Nanobody edits against the Beggiatoa protein BegalDRAFT_1603

The target is the UPF0225 protein BegalDRAFT_1603 from Beggiatoa: MPKKPLINPCPCGSERPLQQCCLLYMQGEVFPPTAEALMRSRYTAYVLGNTDYLRATWHPETCPTTLNLTEAHRWTRLQIVKTQAGSATETQGVVHFKAYYKLPTGRGGRLEEISHFVRIGQQWFYVDGQLCE

The starting nanobody, numbered sequentially along its chain, is: QVKLQESGGGLVQPGESLTLSCAVSVRLSLLTVVGWYRQAPGKQREMVASIDSDGSTEYLDSVKGRFTVSRDNTKNTVKLQMNSLKPEDTAIYYCNAILIKNMQYNDYWGQGTQVTVSS

Predicted structure:
Amino acid sequence: MPKKPLINPCPCGSERPLQQCCLLYMQGEVFPPTAEALMRSRYTAYVLGNTDYLRATWHPETCPTTLNLTEAHRWTRLQIVKTQAGSATETQGVVHFKAYYKLPTGRGGRLEEISHFVRIGQQWFYVDGQLCE
Amino acid sequence: QVKLQESGGGLVQPGESLTLSCAVSVRLSLLTVVGWYRQAPGKQREMVASIDSDGSTEYLDSVKGRFTVSRDNTKNTVKLQMNSLKPEDTAIYYCNAILIKNMQYNDYWGQGTQVTVSS
């Protein structure tokens, strides 16, 4: 990460401290209120290796039986491109994002996906996504 | 679920050439890296050559100048041209693909193809 003031910024790129952003969601203090907030918190969970949170926020019908957060690559940046629906009063949402990474070889790359989310009760869940070229 | 199928292995004399081919079940443009590994009996599997989506290549030092990795996006194949083969190149050669999807690193392997260079 580039050098920043003493504030520990959230990896999701919200420009808020981690403790006042995605960590609240990962610790169960409050549910993410929107699909975008869930997406950002799941990105942060991938950065921090929090598999329990990833499974807890994965739709049970689509959650993989194994989830291996190896050190094969490292996430460096998240960019939310756009969202469709997914507000606090809606039950479905779509988030189009770009996530940047580095492989162990030092090669950098970019993942671009369109991800689908549903809200059941007060909780948003990740369903699935599709790769963009 | 990316499927990889190697072909082109065989028995050759020292100094001869072989071309290995890897058929890939998804468009190559979706893959982060595709490459070739080899494993001789009793040895660790080692990377031989790789090519990324931008065309950048990497090679094991001992094969530089002799081996060339390339890809054909229209045929969805990755090839390894192996020239000036030596007995120490004898191994099972595996095609490997890396796909980053759903924020996860996914590593796929073919079944392998035997290359034997007679001593």

Nothing here is measured in a lab: every structure is computed, and each effect is judged from the modelled interface.

What does S56N do, given that the binder's S56 in CDR2 only grazes target R107?

Prediction: The edit is predicted to be harmless, and the starting design remains the current lead. Asparagine also just brushes R107, so the exchange of small polar side chains probably alters little.

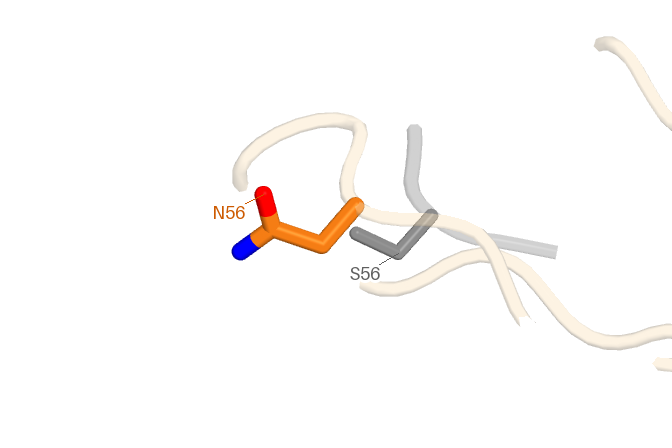
S56N, with no target residue near enough to draw; close-ups show the old side chain in gray, the new in orange and target residues in blue. Throughout, dashed lines are the polar contacts of just the one model drawn; only those that persist from model to model count as bonds in the text.

How does Y105F fare, removing the hydroxyl from a CDR3 tyrosine that rests against target A72 and H73?

Prediction: Predicted affinity rises, and this mutant becomes the current lead. The pose shifts, setting the ring against target E71, R74, W75 and Y101. Binder M47, S56 and I98 gain contacts with target T105, R107 and L103 respectively, while CDR1 lets go of target E133. The ring may settle more easily into this partly aromatic site without a hydroxyl to accommodate.

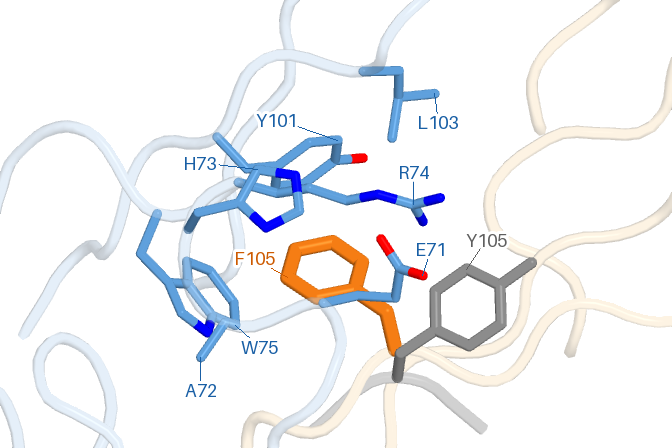
Y105F with target E71, A72, H73, R74, W75 and Y101.

What follows from T32A/V33N/I98L/I100M? In CDR1, T32 skims target Y101 and V33 lies against target L103 and R107. In CDR3, I98 meets target L103, and I100 meets target W75, Y101 and L111.

Prediction: The mutant is predicted to bind far worse and is dropped. The model cannot place it reliably, so no contacts explain the loss and no single edit can be blamed.

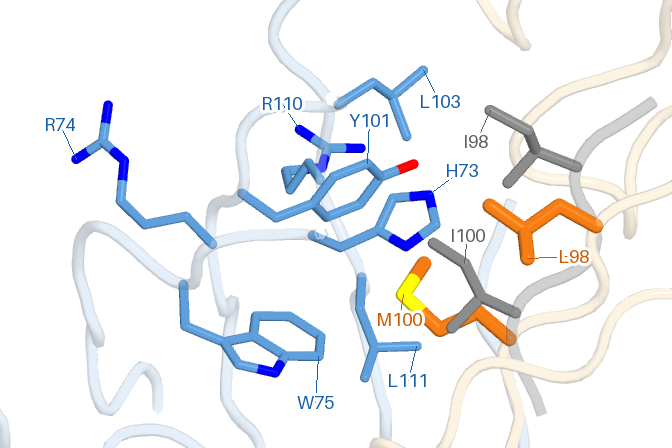
I100M and I98L with target W75, Y101, L103 and L111.

What about T57P/I98L/M103L? T57 in CDR2 brushes target R107, I98 leans on target L103, and the binder's M103 in CDR3 sits among target Y43, Y46, W75 and F97.

Prediction: The combination is predicted to be helpful and becomes the current lead. Binder L103 keeps those aromatic neighbours and a backbone hydrogen bond to target W75, and adds target L111. Binder N102 gains hydrogen bonds to target E113 and Y126, though binder D107 loses a salt bridge to target R74. P57 and L98 touch what their predecessors did. Branched leucine may fit the pocket more snugly than methionine, but the edits share the credit.

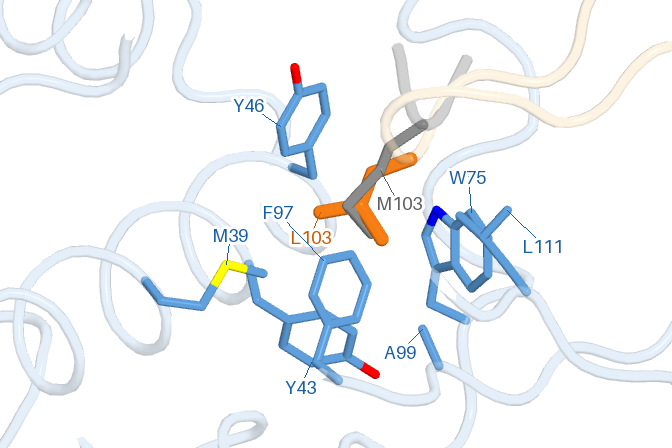
M103L with target Y43, Y46, W75, F97 and L111.

What happens with F105W, which enlarges the CDR3 ring lying against target E71, R74, W75, Y101 and L103?

Prediction: Predicted affinity holds about level, so the current lead keeps F105. Tryptophan meets the same residues and retains the backbone hydrogen bond to target N68. The site seems to have room for it, with contacts gained elsewhere perhaps offsetting those lost.

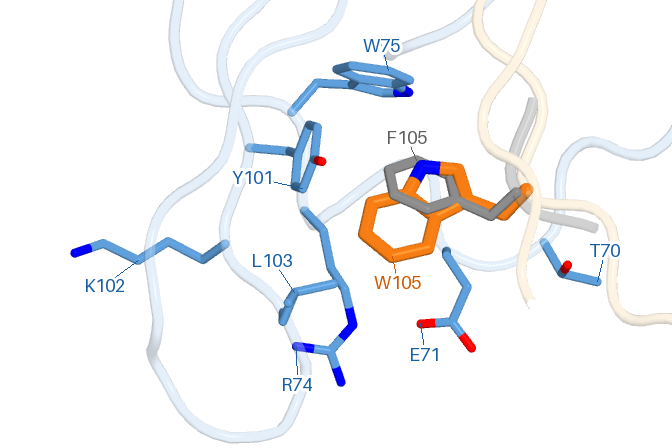
F105W with target E71, R74, W75, Y101 and L103.

How does E58M turn out, replacing a CDR2 glutamate that lies along target R107 and forms a salt bridge with it?

Prediction: This mutant is predicted to bind better and takes over as the current lead. Methionine rests on target T105 and R107, and binder V33 also comes against R107. Nonpolar contact here is plausibly worth more than the salt bridge, whose charges must give up water to pair.

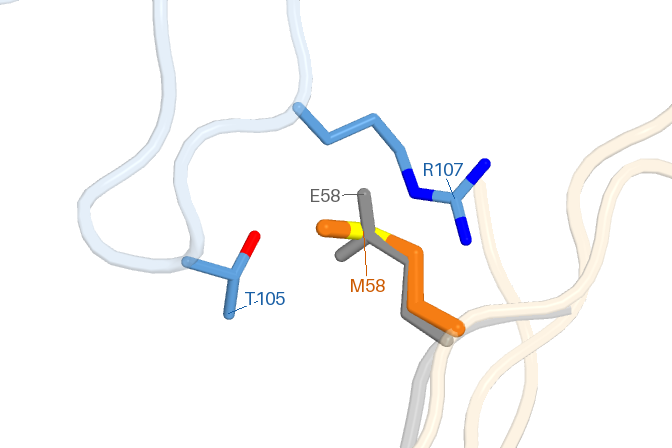
E58M with target T105 and R107.

What comes of T32N/L99R/I100V/N106Y? T32 in CDR1 grazes target Y101. In CDR3, L99 has no lasting contact, I100 sits against target W75, Y101 and L111, and N106 skims target N68.

Prediction: Predicted affinity rises, and all four edits enter the current lead. V100 keeps isoleucine's partners, Y106 rests on target N68, N32 brushes target Y101 and R110, and R99 just reaches target L131. Binder F105 leaves target E71. Valine appears sufficient for its hydrophobic site, but the source of the gain is unresolved.

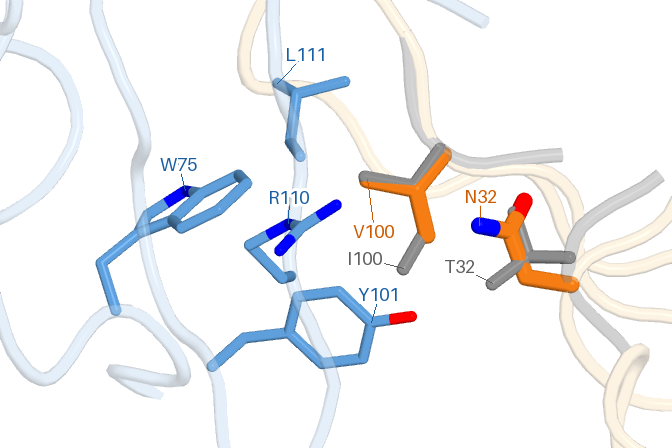
I100V and T32N with target W75, Y101, R110 and L111.

What is the effect of V33A/M58T/N102S? Binder V33 and M58 both lean on target R107, while N102 in CDR3 hydrogen-bonds to target Y126 and, through backbone, to E113.

Prediction: The set is predicted to be harmful and is not kept. S102 has backbone hydrogen bonds with target Y46 and E113 but loses Y126. A33 leaves target R107, and although T58 hydrogen-bonds to that arginine, binder S50 no longer does. Shorter side chains may loosen both patches.

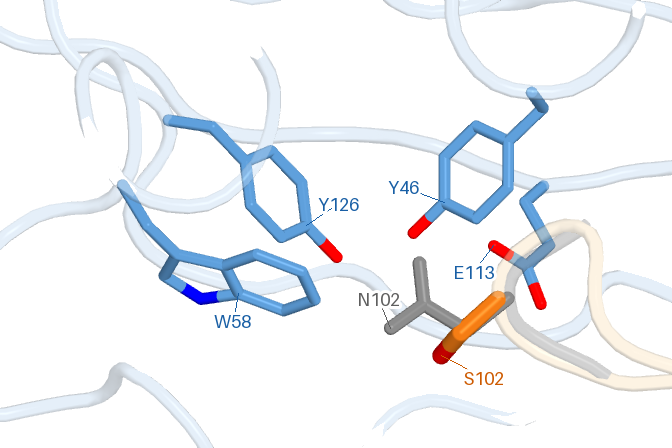
N102S with target Y46, W58, E113 and Y126.

How does V33W/D52E/Y106S compare? V33 in CDR1 touches target R107, D52 in CDR2 forms a salt bridge with it, and Y106 in CDR3 rests on target N68.

Prediction: Predicted affinity falls steeply, and the current lead stands. W33 lies on target L103, P104 and T105, E52 keeps the salt bridge, and S106 has no stable partner. Binder S50 and S56 lose their hydrogen bonds to target R107, suggesting that added bulk disturbs the fit around the arginine.

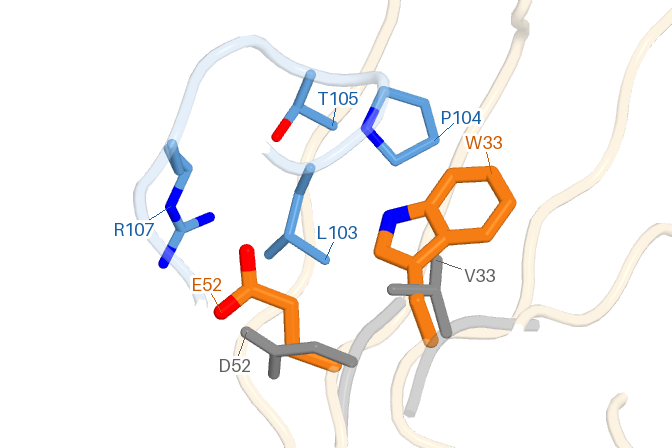
V33W and D52E with target L103, P104, T105 and R107.

What does K101Y change, where the binder's CDR3 lysine lies against target L131?

Prediction: The edit is predicted to be harmless, and K101 stays. Tyrosine rests on the same leucine, which probably accepts a ring about as readily as lysine's carbon chain.

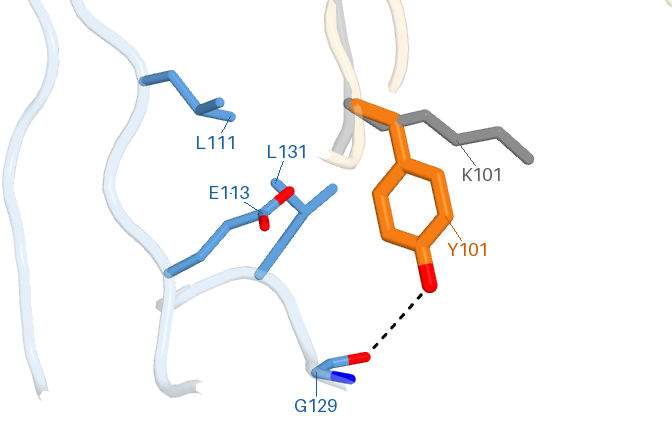
K101Y with target L111, E113, G129 and L131.

And L103T, at the CDR3 leucine surrounded by target Y43, Y46, W75, F97 and L111?

Prediction: The mutant is predicted to bind worse, so leucine remains. Threonine keeps target Y46 and W75, including the backbone hydrogen bond, but loses Y43, F97 and L111. It is probably too short and polar to fill this hydrophobic pocket.

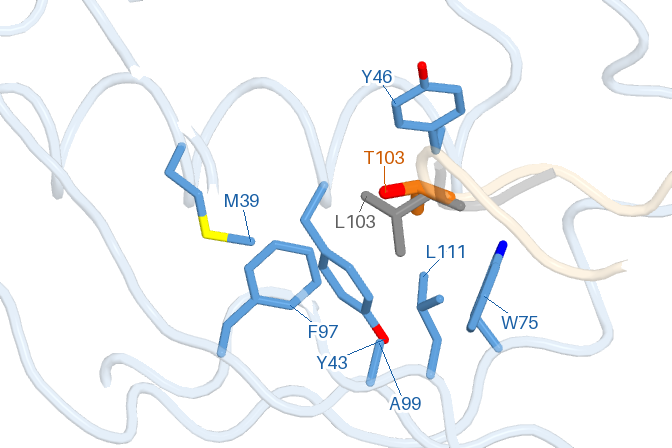
L103T with target Y43, Y46, W75, F97 and L111.

Where does V33D/P57R/F105L take the design? V33 in CDR1 leans on target R107, P57 in CDR2 grazes it, and F105 in CDR3 meets target R74, W75, Y101 and L103.

Prediction: These edits are predicted to be very harmful and are discarded. D33 forms a salt bridge with target R107, which R57 only brushes, and binder S50 loses its backbone bond there. L105 keeps target W75 and Y101 but gives up R74 and L103. Either the missing ring or the new charges could contribute.

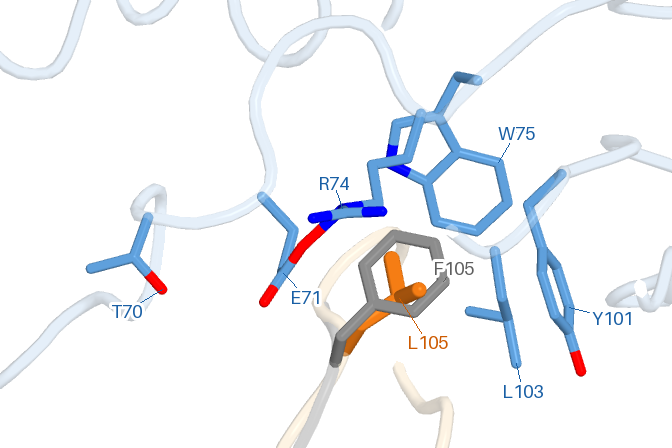
F105L with target R74, W75, Y101 and L103.

What results from V100R, at the CDR3 valine that sits against target W75, Y101 and L111?

Prediction: Predicted affinity falls sharply, and the current lead keeps valine. No dependable pose emerges, so the new contacts are unknown. A long, charged side chain is likely a poor match for this compact nonpolar site.

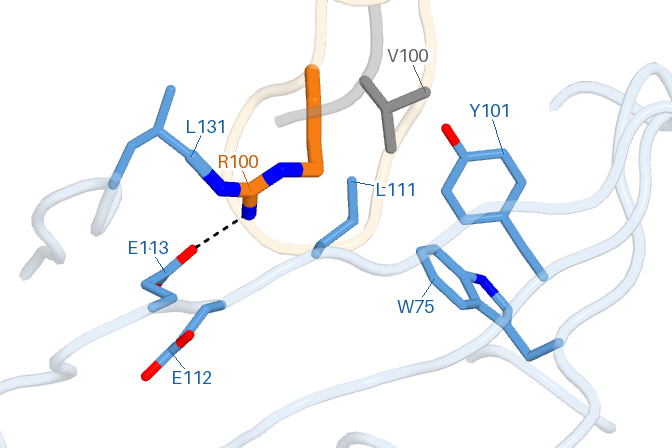
V100R with target W75, Y101, L111 and E113.

What results from V100Y, which offers those same target residues an aromatic ring?

Prediction: This mutant is predicted to bind far worse and is set aside. Tyrosine still touches all three, but binder K101 loses target L131, N102 loses its backbone bond to target E113, and binder L103 loses target L111. The ring seems to push the neighbouring stretch of CDR3 out of place.

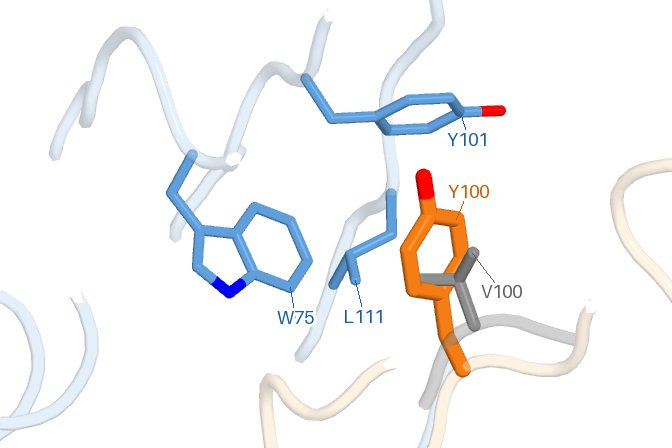
V100Y with target W75, Y101 and L111.

How does S56Q fare, now that this CDR2 serine has a backbone hydrogen bond with target R107?

Prediction: Predicted affinity is essentially unchanged, and serine stays. Glutamine makes the same bond, which presumably depends little on the side chain.

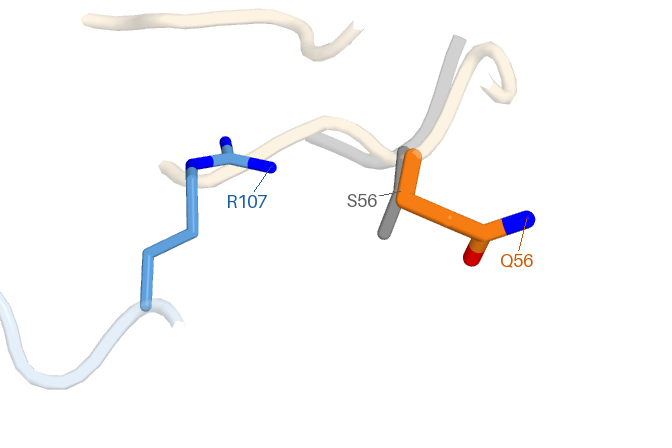
S56Q with target R107.

What happens with Y106K, replacing the CDR3 tyrosine that rests on target N68?

Prediction: The swap is predicted to be harmless but is not carried forward. Lysine finds no lasting partner, and binder Q104 loses its hydrogen bond to the backbone of target N68. These particular contacts apparently add little.

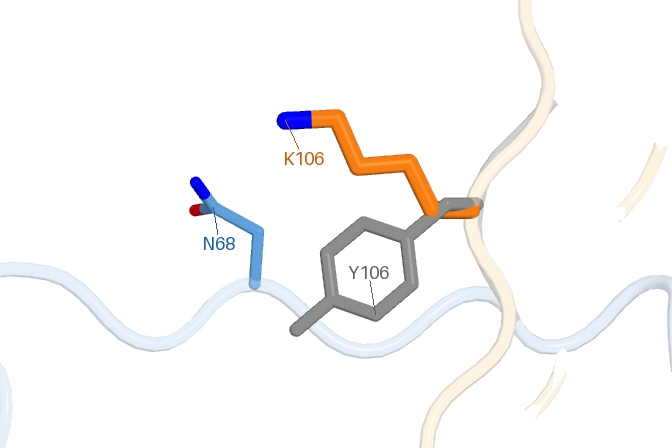
Y106K with target N68.

What about D52N/S56A/F105I? In CDR2, D52 has a salt bridge and S56 a backbone bond with target R107, while F105 in CDR3 lies against target R74, W75, Y101 and L103.

Prediction: Predicted affinity falls, leaving the current lead in place. N52 touches target R107 without the salt bridge, and A56 keeps its bond. I105 gains target E71 but loses target L103 and the backbone hydrogen bond to target N68. The lost charge and lost ring are likelier causes than the alanine, though neither is tested alone.

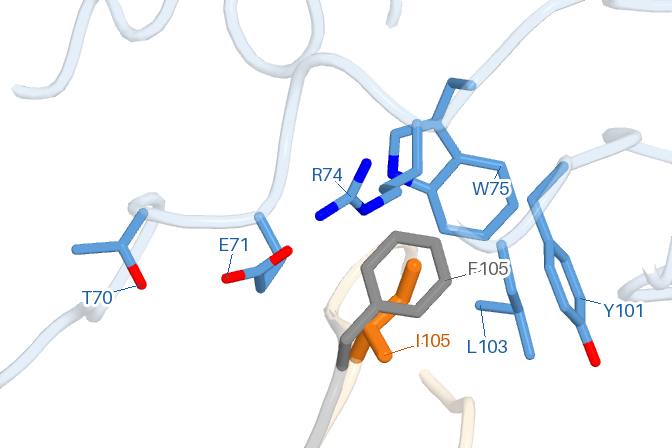
F105I with target E71, R74, W75, Y101 and L103.

How does D52E/K101P/L103F/Y106L turn out? D52 in CDR2 pairs with target R107. In CDR3, K101 touches target L131, the binder's L103 occupies the aromatic pocket, and Y106 meets target N68.

Prediction: The mutant is predicted to bind much worse and is rejected. F103 reaches additional pocket residues, target M39 and A99, but E52 leaves target R107, and P101 and L106 have no stable contacts. Binder V100, N102 and Q104 each lose an interaction too. Proline or the larger ring may distort CDR3, although the lost salt bridge could also matter.

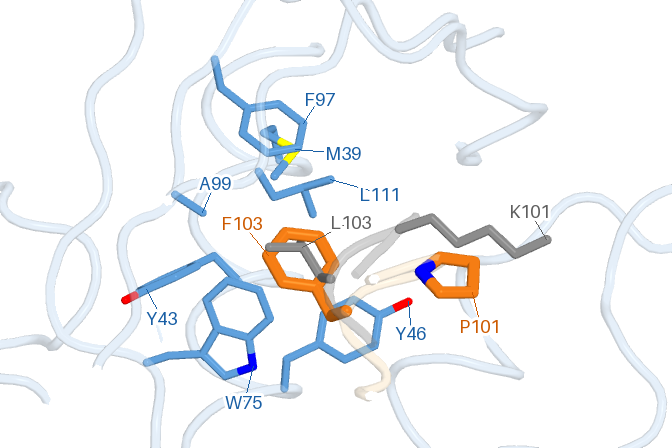
L103F and K101P with target M39, Y43, Y46, W75, F97, A99 and L111.

Which design is best overall? It carries T32N/T57P/E58M/I98L/L99R/I100V/M103L/Y105F/N106Y, has a confidently modelled interface and is predicted to bind far better than the start.

Its sequence is: QVKLQESGGGLVQPGESLTLSCAVSVRLSLLNVVGWYRQAPGKQREMVASIDSDGSPMYLDSVKGRFTVSRDNTKNTVKLQMNSLKPEDTAIYYCNALRVKNLQFYDYWGQGTQVTVSS

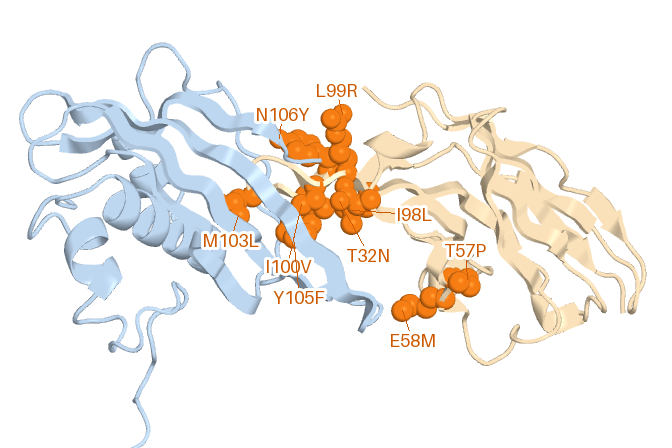
The whole final complex, with the target in pale blue, the binder in pale orange and side chains that differ from the start as orange spheres.

What does this target want from a binder? The predictions favor hydrophobic CDR3 side chains sized to their sites. Binder position 100 suits a compact branched residue, valine or isoleucine, against target W75, Y101 and L111. Position 103 suits leucine in the pocket lined by target Y43, Y46, W75 and F97, and position 105 suits phenylalanine or tryptophan beside target R74 and W75. Between them, binder N102 supplies hydrogen bonds to target E113 and Y126.

Around target R107, the favored arrangement is the binder's V33 and M58 for nonpolar contact, S50 for hydrogen bonds and D52 for a salt bridge, though only M58 is supported by a single edit. Binder positions 56, 101 and 106 tolerate the single edits tried. The predictions argue against arginine or tyrosine at 100 and threonine at 103. Less certainly, since those edits come in groups, they also disfavor an aliphatic residue at 105, proline at 101 and replacing V33 or D52.